Student: The target is the ribosomal protein S18 acetylase RimI, from Rhodobacterales.

Target sequence: MRNKRGISQTFSGAPKGTDIRRATLFDLFEMSRVLTRSIARLCAEDHGKDAAAIARWTANKTPQALRNYLADTEDEVWLLLKAGRLATVGALGGVKMGQGTGRITLNYVDPDFRGQGASSAMLSHLESRLSALGVTEARVTSTATARRFYLSRGWMDAGQPRAGRWIVGYPMRKSLHP

Starting minibinder: MEREIEFIFAELKRGEMPPEEAAEKLRLMLRILKEERREVSPRDPEYRRKLERYIRKVRRKMSRLRDEYGVGFFQED

Predicted starting complex, target first:
Amino acid sequence: MRNKRGISQTFSGAPKGTDIRRATLFDLFEMSRVLTRSIARLCAEDHGKDAAAIARWTANKTPQALRNYLADTEDEVWLLLKAGRLATVGALGGVKMGQGTGRITLNYVDPDFRGQGASSAMLSHLESRLSALGVTEARVTSTATARRFYLSRGWMDAGQPRAGRWIVGYPMRKSLHP
Amino acid sequence: MEREIEFIFAELKRGEMPPEEAAEKLRLMLRILKEERREVSPRDPEYRRKLERYIRKVRRKMSRLRDEYGVGFFQED
Repeated sequence: MRNKRGISQTFSGAPKGTDIRRATLFDLFEMSRVLTRSIARLCAEDHGKDAAAIARWTANKTPQALRNYLADTEDEVWLLLKAGRLATVGALGGVKMGQGTGRITLNYVDPDFRGQGASSAMLSHLESRLSALGVTEARVTSTATARRFYLSRGWMDAGQPRAGRWIVGYPMRKSLHP
Repeated sequence: MEREIEFIFAELKRGEMPPEEAAEKLRLMLRILKEERREVSPRDPEYRRKLERYIRKVRRKMSRLRDEYGVGFFQED
């Protein structure tokens, strides 16, 4: 088996040119950068480019806040890298094994990787992980910005939009089958 | 972590990040690594060694920042 470096002479044959792995403490600063840039630059439908709204939404995306989050959370936090650069931060949690439900709790793409399939690849990975954990109904509270993306991936609205702490949230769900 | 250090120094070269901001980021990296080292299980010496390698790397970059851009650092906890 090749090691995690992926340095075979068949780089064109390496796993999809993408790497998906769990987040670690060594990723905190790059994660903070991706989350902050994604919110500020890609979520105008949600915050209207209002500097105070952006600041409130990104206040807990600092490296220290993410360290506390990783230390305290029961979520699986996943990274998708393209050519060694972090493209997307995703997370899943809220898995209730006896009820077959679980949630996507993060799904942010860096602006430099938009339009390259990174969000779709992360979403597919999170859905597969949820399914492997026995989830038959996945749930997410989407941003206004991301709602059409989820619809295009087979998700459906699951109730009325609700005022959240920073933005209006759009409850959505998808049935998962093994 | 290594890519974020690369980003910091690239921005310093372009004049897009104040050297004092770079110093704060490196100091925070060092603090996080040292706190994690303190909490490492005695049964995981490889993780401890990895943390120690990164601590040395960050300290070298802090010295480089000081030498090339003239910023100082407060004593680490």

Tutor: All structures and binding effects here are computed predictions, not laboratory measurements.

Student: Binder E4, in helix 1, touches target F29, and binder L33, in helix 2, touches target F26. Is E4→R/L33→F predicted to improve on the starting design?

Tutor: No, it is a large step backward, with no reliable bound structure. Reversed charge or a crowding ring could be responsible, but the substitutions can't be separated.

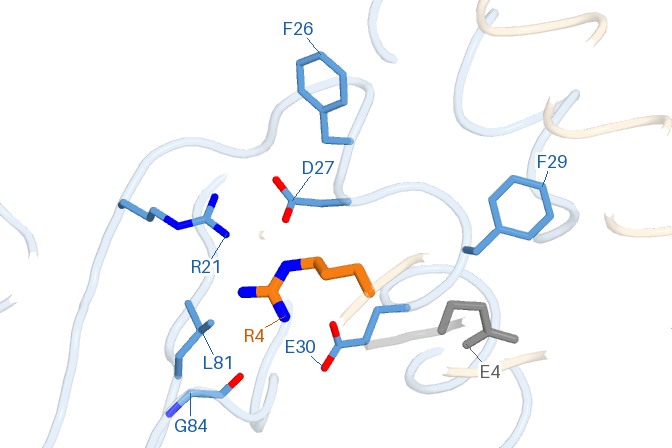
E4→R overlaid on the starting pose near target F26, F29 and E30, with the old side chain gray, the new one orange and target residues blue. These views use one predicted model apiece and draw its polar contacts as dashes; the text goes by what most predictions agree on, which may be fewer bonds.

Student: Binder E36, in helix 2, lies against target L25 and forms a salt bridge with R67. Does E36→P cost us any predicted binding?

Tutor: Yes, binding is lost, and the pose becomes uncertain. Proline removes the charge and probably disturbs the helix too.

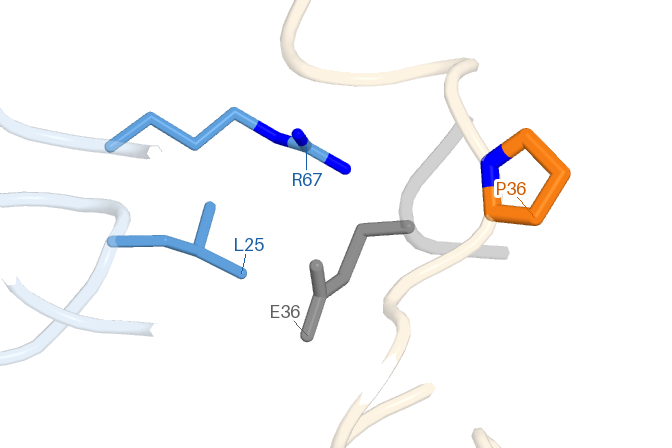
E36→P with target L25 and R67.

Student: Binder L51, in helix 3, rests on target F26. Claim: L51→Q is predicted to bind better. Agree or disagree?

Tutor: Disagree; it is far worse, with no convincing placement. A polar amide may suit neither that ring nor the binder's own packing.

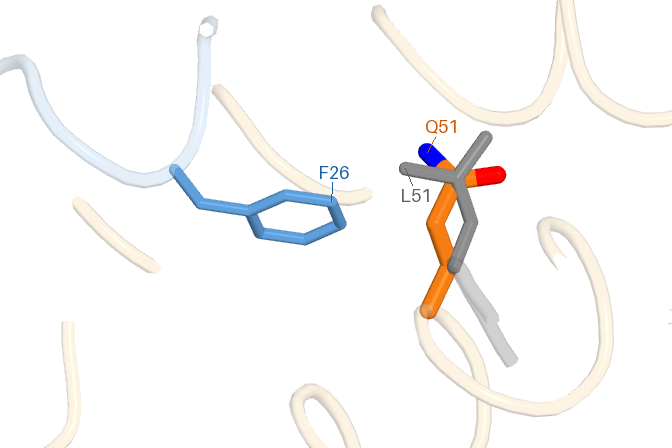
L51→Q with target F26.

Student: Binder K25, in helix 2, only grazes target F29. Is K25→T a poorer binder in the model?

Tutor: No, a better one, and it becomes the parent for further substitutions. The threonine settles against F29, binder E4 gains a salt bridge with target R33, and binder I32 reaches target P63. A short side chain with a methyl group probably fits beside the ring better than a long, charged one.

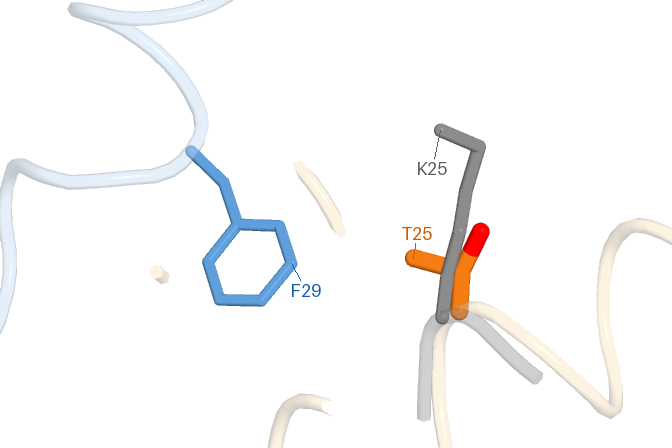
K25→T with target F29.

Student: Binder L28, also in helix 2, contacts target F29 and P63. Would L28→F strengthen the predicted grip?

Tutor: No, it weakens it. The ring adds target Q64, and new contacts form elsewhere, but binder M1 and I32 leave target F29, and the bridge from binder E4 to target R33 breaks. The extra bulk seems to displace its neighbors.

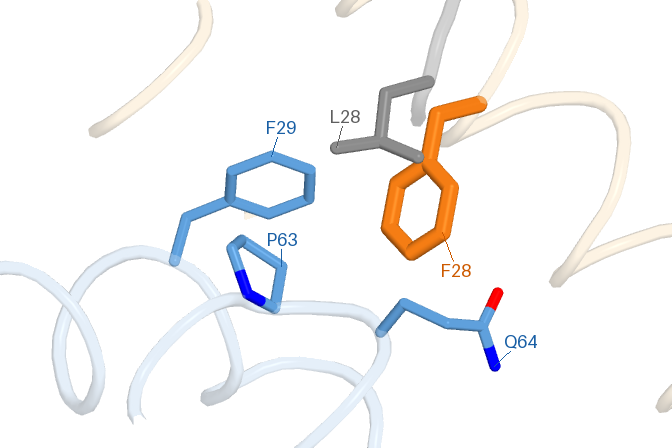
L28→F with target F29, P63 and Q64.

Student: Binder F7, in helix 1, lies against target R33. Is F7→Y predicted to improve on the parent?

Tutor: Yes, greatly, so this is the new parent. Tyrosine keeps the packing and adds a hydrogen bond to R33, while the backbone of binder M1, R3 and E4 now hydrogen-bonds to target E30. The hydroxyl may seat the helix so that its first turn, with free amide groups, meets that carboxylate.

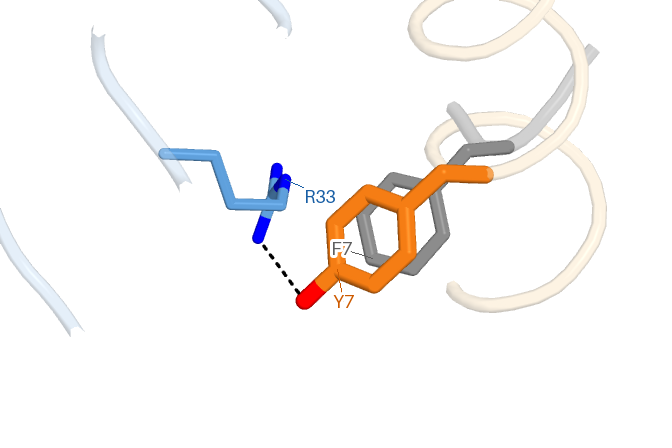
F7→Y with target R33.

Student: In helix 2, binder M29 touches target F29, and binder L33 touches target F26. Does M29→V/L33→I cost us predicted binding?

Tutor: Yes, a great deal. Valine still reaches F29, but isoleucine has no stable target contact, and the backbone bonds to target E30 disappear. Both newcomers branch near the backbone, which may spoil the helix or its fit, though neither can be singled out.

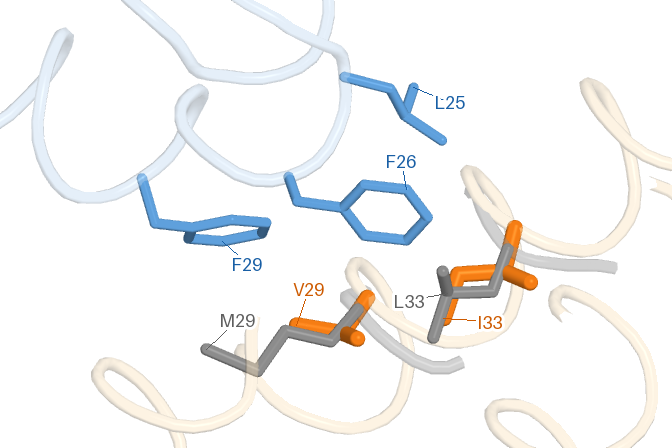
M29→V/L33→I with target L25, F26 and F29.

Student: Binder L28 sits against target F29 and P63, and binder Y47, in helix 3, against target F26. Claim: L28→E/Y47→W binds better in the model. Agree?

Tutor: Disagree; it binds far worse. Both keep their partners, and tryptophan adds target R5, but the backbone bonds to target E30 are lost. A charge against nonpolar surface is a plausible cause, as is the larger ring.

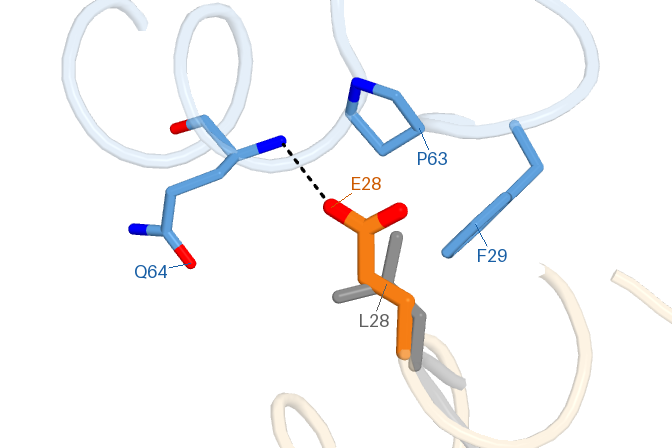
L28→E with target F29, P63 and Q64.

Student: Binder L51 touches target F26, while binder F74, in a loop, has no lasting target contact. Is L51→V/F74→E predicted to be a poorer binder?

Tutor: No, a better one, and both substitutions carry forward. Valine hardly reaches F26 and the glutamate stays off the target, so contacts don't explain the gain, and neither gets sole credit. Glutamine's earlier failure at 51 may therefore reflect polarity more than a lost contact.

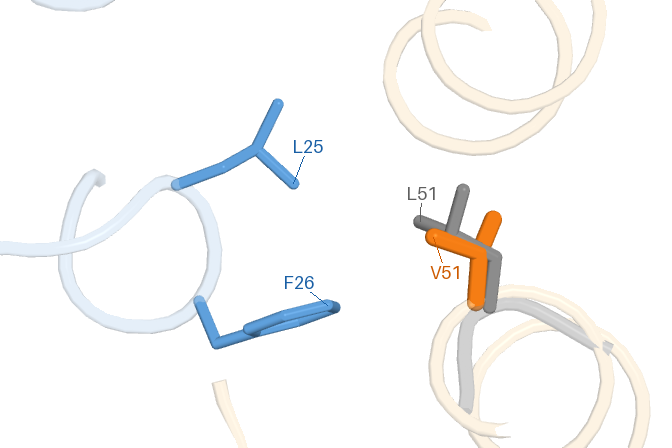
L51→V with target L25 and F26.

Student: Binder E36 now pairs with target R2 and R67 and touches L25. Would E36→L strengthen the modelled grip?

Tutor: No, it weakens it sharply. Leucine keeps L25 but forfeits the salt bridges, and binder M1 and R3 lose their backbone bonds to target E30. Together with the proline result, this suggests the negative charge matters.

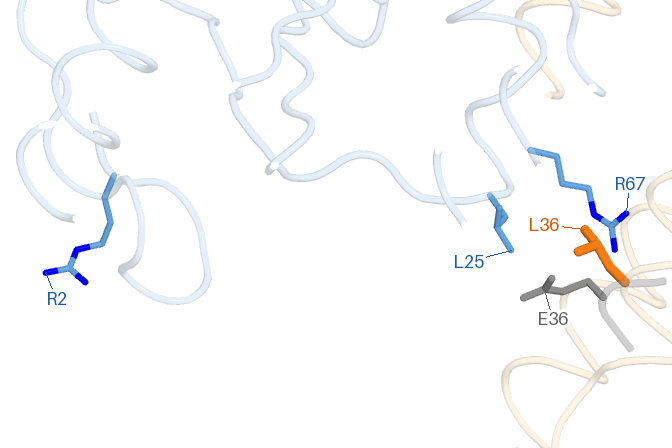
E36→L with target R2, L25 and R67.

Student: Binder Y7 packs against and hydrogen-bonds to target R33, while binder D44, in a loop, makes no regular target contact. Is Y7→D/D44→F a predicted improvement?

Tutor: No, a big step backward. Aspartate pairs with target R85 instead, phenylalanine finds no partner, and binder R3 and E4 lose their backbone bonds to target E30. I suspect the missing tyrosine, though this pair alone can't establish that.

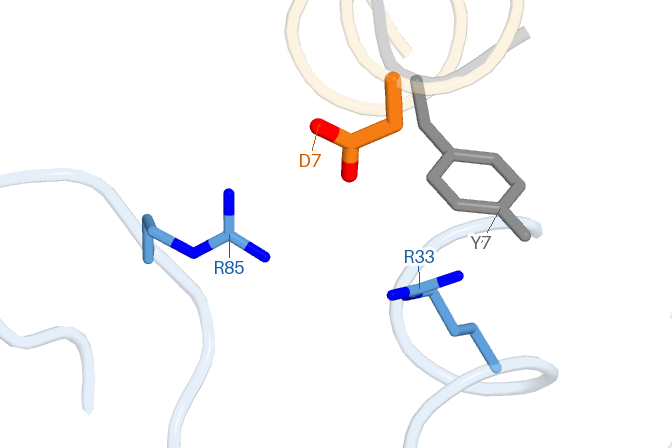
Y7→D with target R33 and R85.

Student: Binder R3, in helix 1, touches target E30, bonds to it through its own backbone, and hydrogen-bonds to the backbone of target G84. Does R3→G cost anything in predicted binding?

Tutor: No, binding holds, and the parent stays. Glycine keeps only the backbone bond to E30, which suggests the arginine side chain adds little.

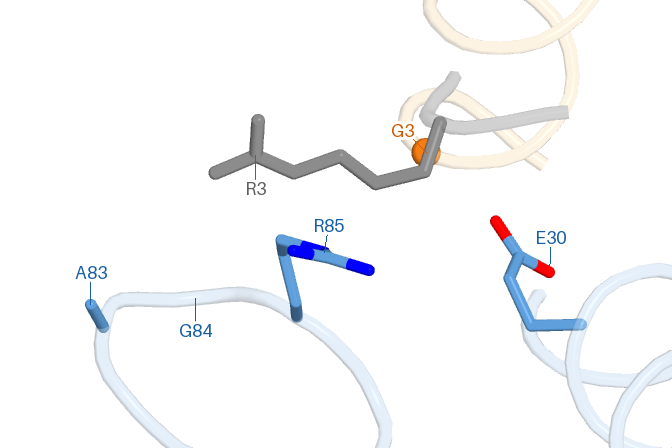
R3→G with target E30, G84 and R85.

Student: Binder I32, in helix 2, nestles among target L25, L28, F29 and P63, while binder D44 stays off the target. Claim: I32→R/D44→E is predicted to bind better. Agree?

Tutor: Disagree; it is much worse, and no dependable pose emerges. Forcing a long, charged side chain into that hydrophobic patch is the likelier cause, although it isn't tested alone.

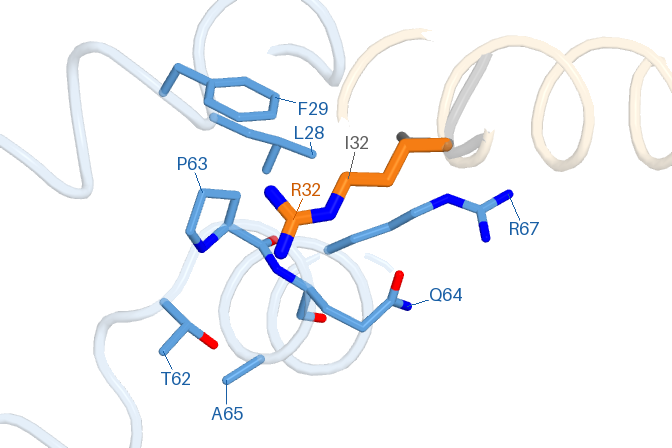
I32→R overlaid on the parent's pose near target L28, F29, P63 and R67.

Student: Binder R3 contacts target E30 and G84, and binder D44 has no steady partner. Is R3→G/D44→P a poorer binder by prediction?

Tutor: Yes, poorer. Glycine keeps its backbone bond and proline stays off the target, but binder E39 loses its salt bridge with target R67. Since R3→G alone is neutral, the proline or the combination seems responsible, perhaps by reshaping the loop after helix 2.

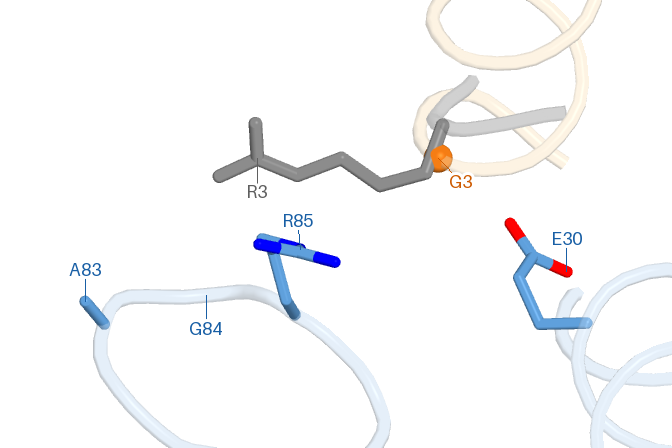
R3→G with target E30, G84 and R85.

Student: Take binder Y7 again, with its ring and hydroxyl on target R33. Would Y7→D alone strengthen the predicted grip?

Tutor: No, it weakens it greatly, so this substitution suffices to account for the earlier pair's loss. Aspartate again turns to target R85, and binder M1 and R3 lose their backbone bonds to target E30. A salt bridge elsewhere apparently can't replace tyrosine's fit against R33.

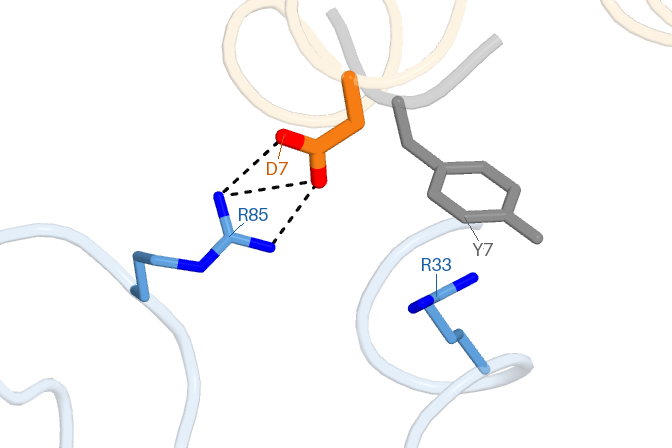
Y7→D with target R33 and R85.

Student: Binder K13, in helix 1, has no consistent target contact. Is K13→E predicted to improve on the parent?

Tutor: No, it is roughly equal and isn't kept. Glutamate also stays clear of the target, which probably explains why the charge reversal matters so little. Binder R3 shifts from target G84 toward R85 without evident cost.

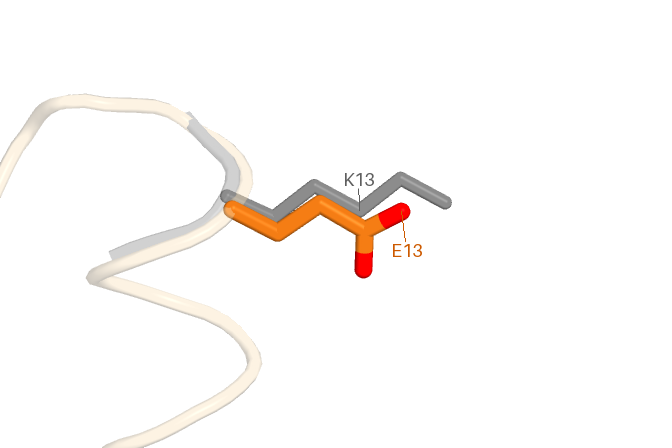
K13→E, with no target residue close enough to draw.

Student: Back to binder R3, beside target E30 and G84. Does R3→K cost us predicted binding?

Tutor: No, binding holds, and the parent is unchanged. Lysine keeps the backbone bond to E30 and touches both residues, but loses the hydrogen bond to G84. As with glycine, the backbone seems to be what counts.

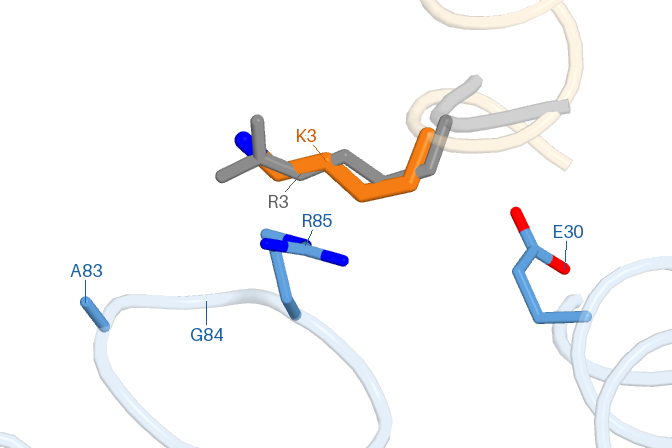
R3→K with target E30, G84 and R85.

Student: Binder Y54, in helix 3, leans on target F26. Claim: Y54→L binds better in the model. Agree or disagree?

Tutor: Disagree; it binds far worse. Leucine still touches F26, so the contacts alone don't explain it. Tyrosine's broad ring may cover the phenylalanine better or support the binder's fold.

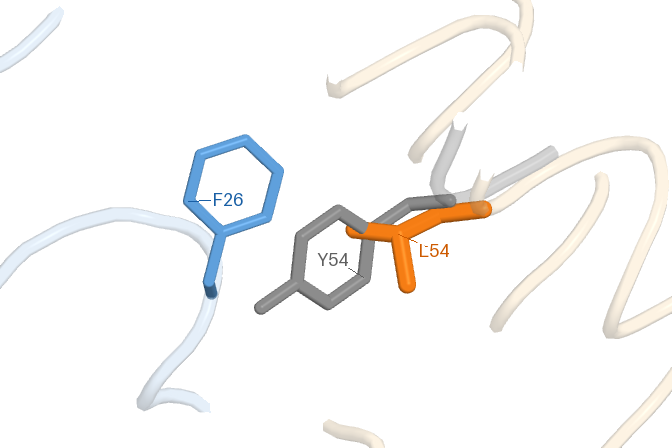
Y54→L with target F26.

Student: Which design comes out best overall?

Tutor: The one carrying F7→Y/K25→T/L51→V/F74→E. It is predicted to bind far better than the start, with a confidently modelled interface.

Its sequence: MEREIEYIFAELKRGEMPPEEAAETLRLMLRILKEERREVSPRDPEYRRKVERYIRKVRRKMSRLRDEYGVGFEQED

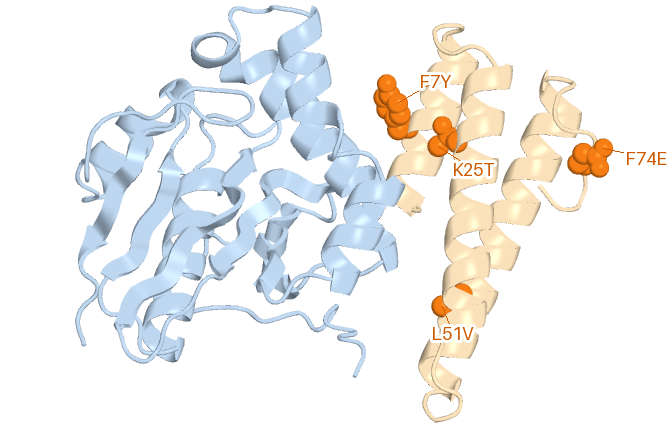
The whole final complex, with the target pale blue, the binder pale orange and side chains that differ from the start as orange spheres.

Student: So what does this target want from a binder?

Tutor: The predictions favor close nonpolar packing around target F26 and F29. Binder T25, L28, M29 and I32 surround F29, while binder L33, Y47, K50 and Y54 cover F26. Size matters there: threonine beats lysine at 25, leucine beats phenylalanine at 28, and tyrosine beats leucine at 54.

Around that patch, they favor tyrosine at binder position 7 for target R33, and the start of helix 1 offering its backbone to target E30, with latitude in the side chain at 3. Binder glutamates meet the target's arginines: E4 pairs with R33, and E35, E36 and E39 with R67, the latter two also reaching R2. Of these, E36 has the clearest support.

They disfavor removing that charge, putting aspartate at 7 or putting glutamine at 51. Less certainly, since these come from paired substitutions, they argue against charges at binder 28 and 32, valine at 29 with isoleucine at 33, and proline at 44.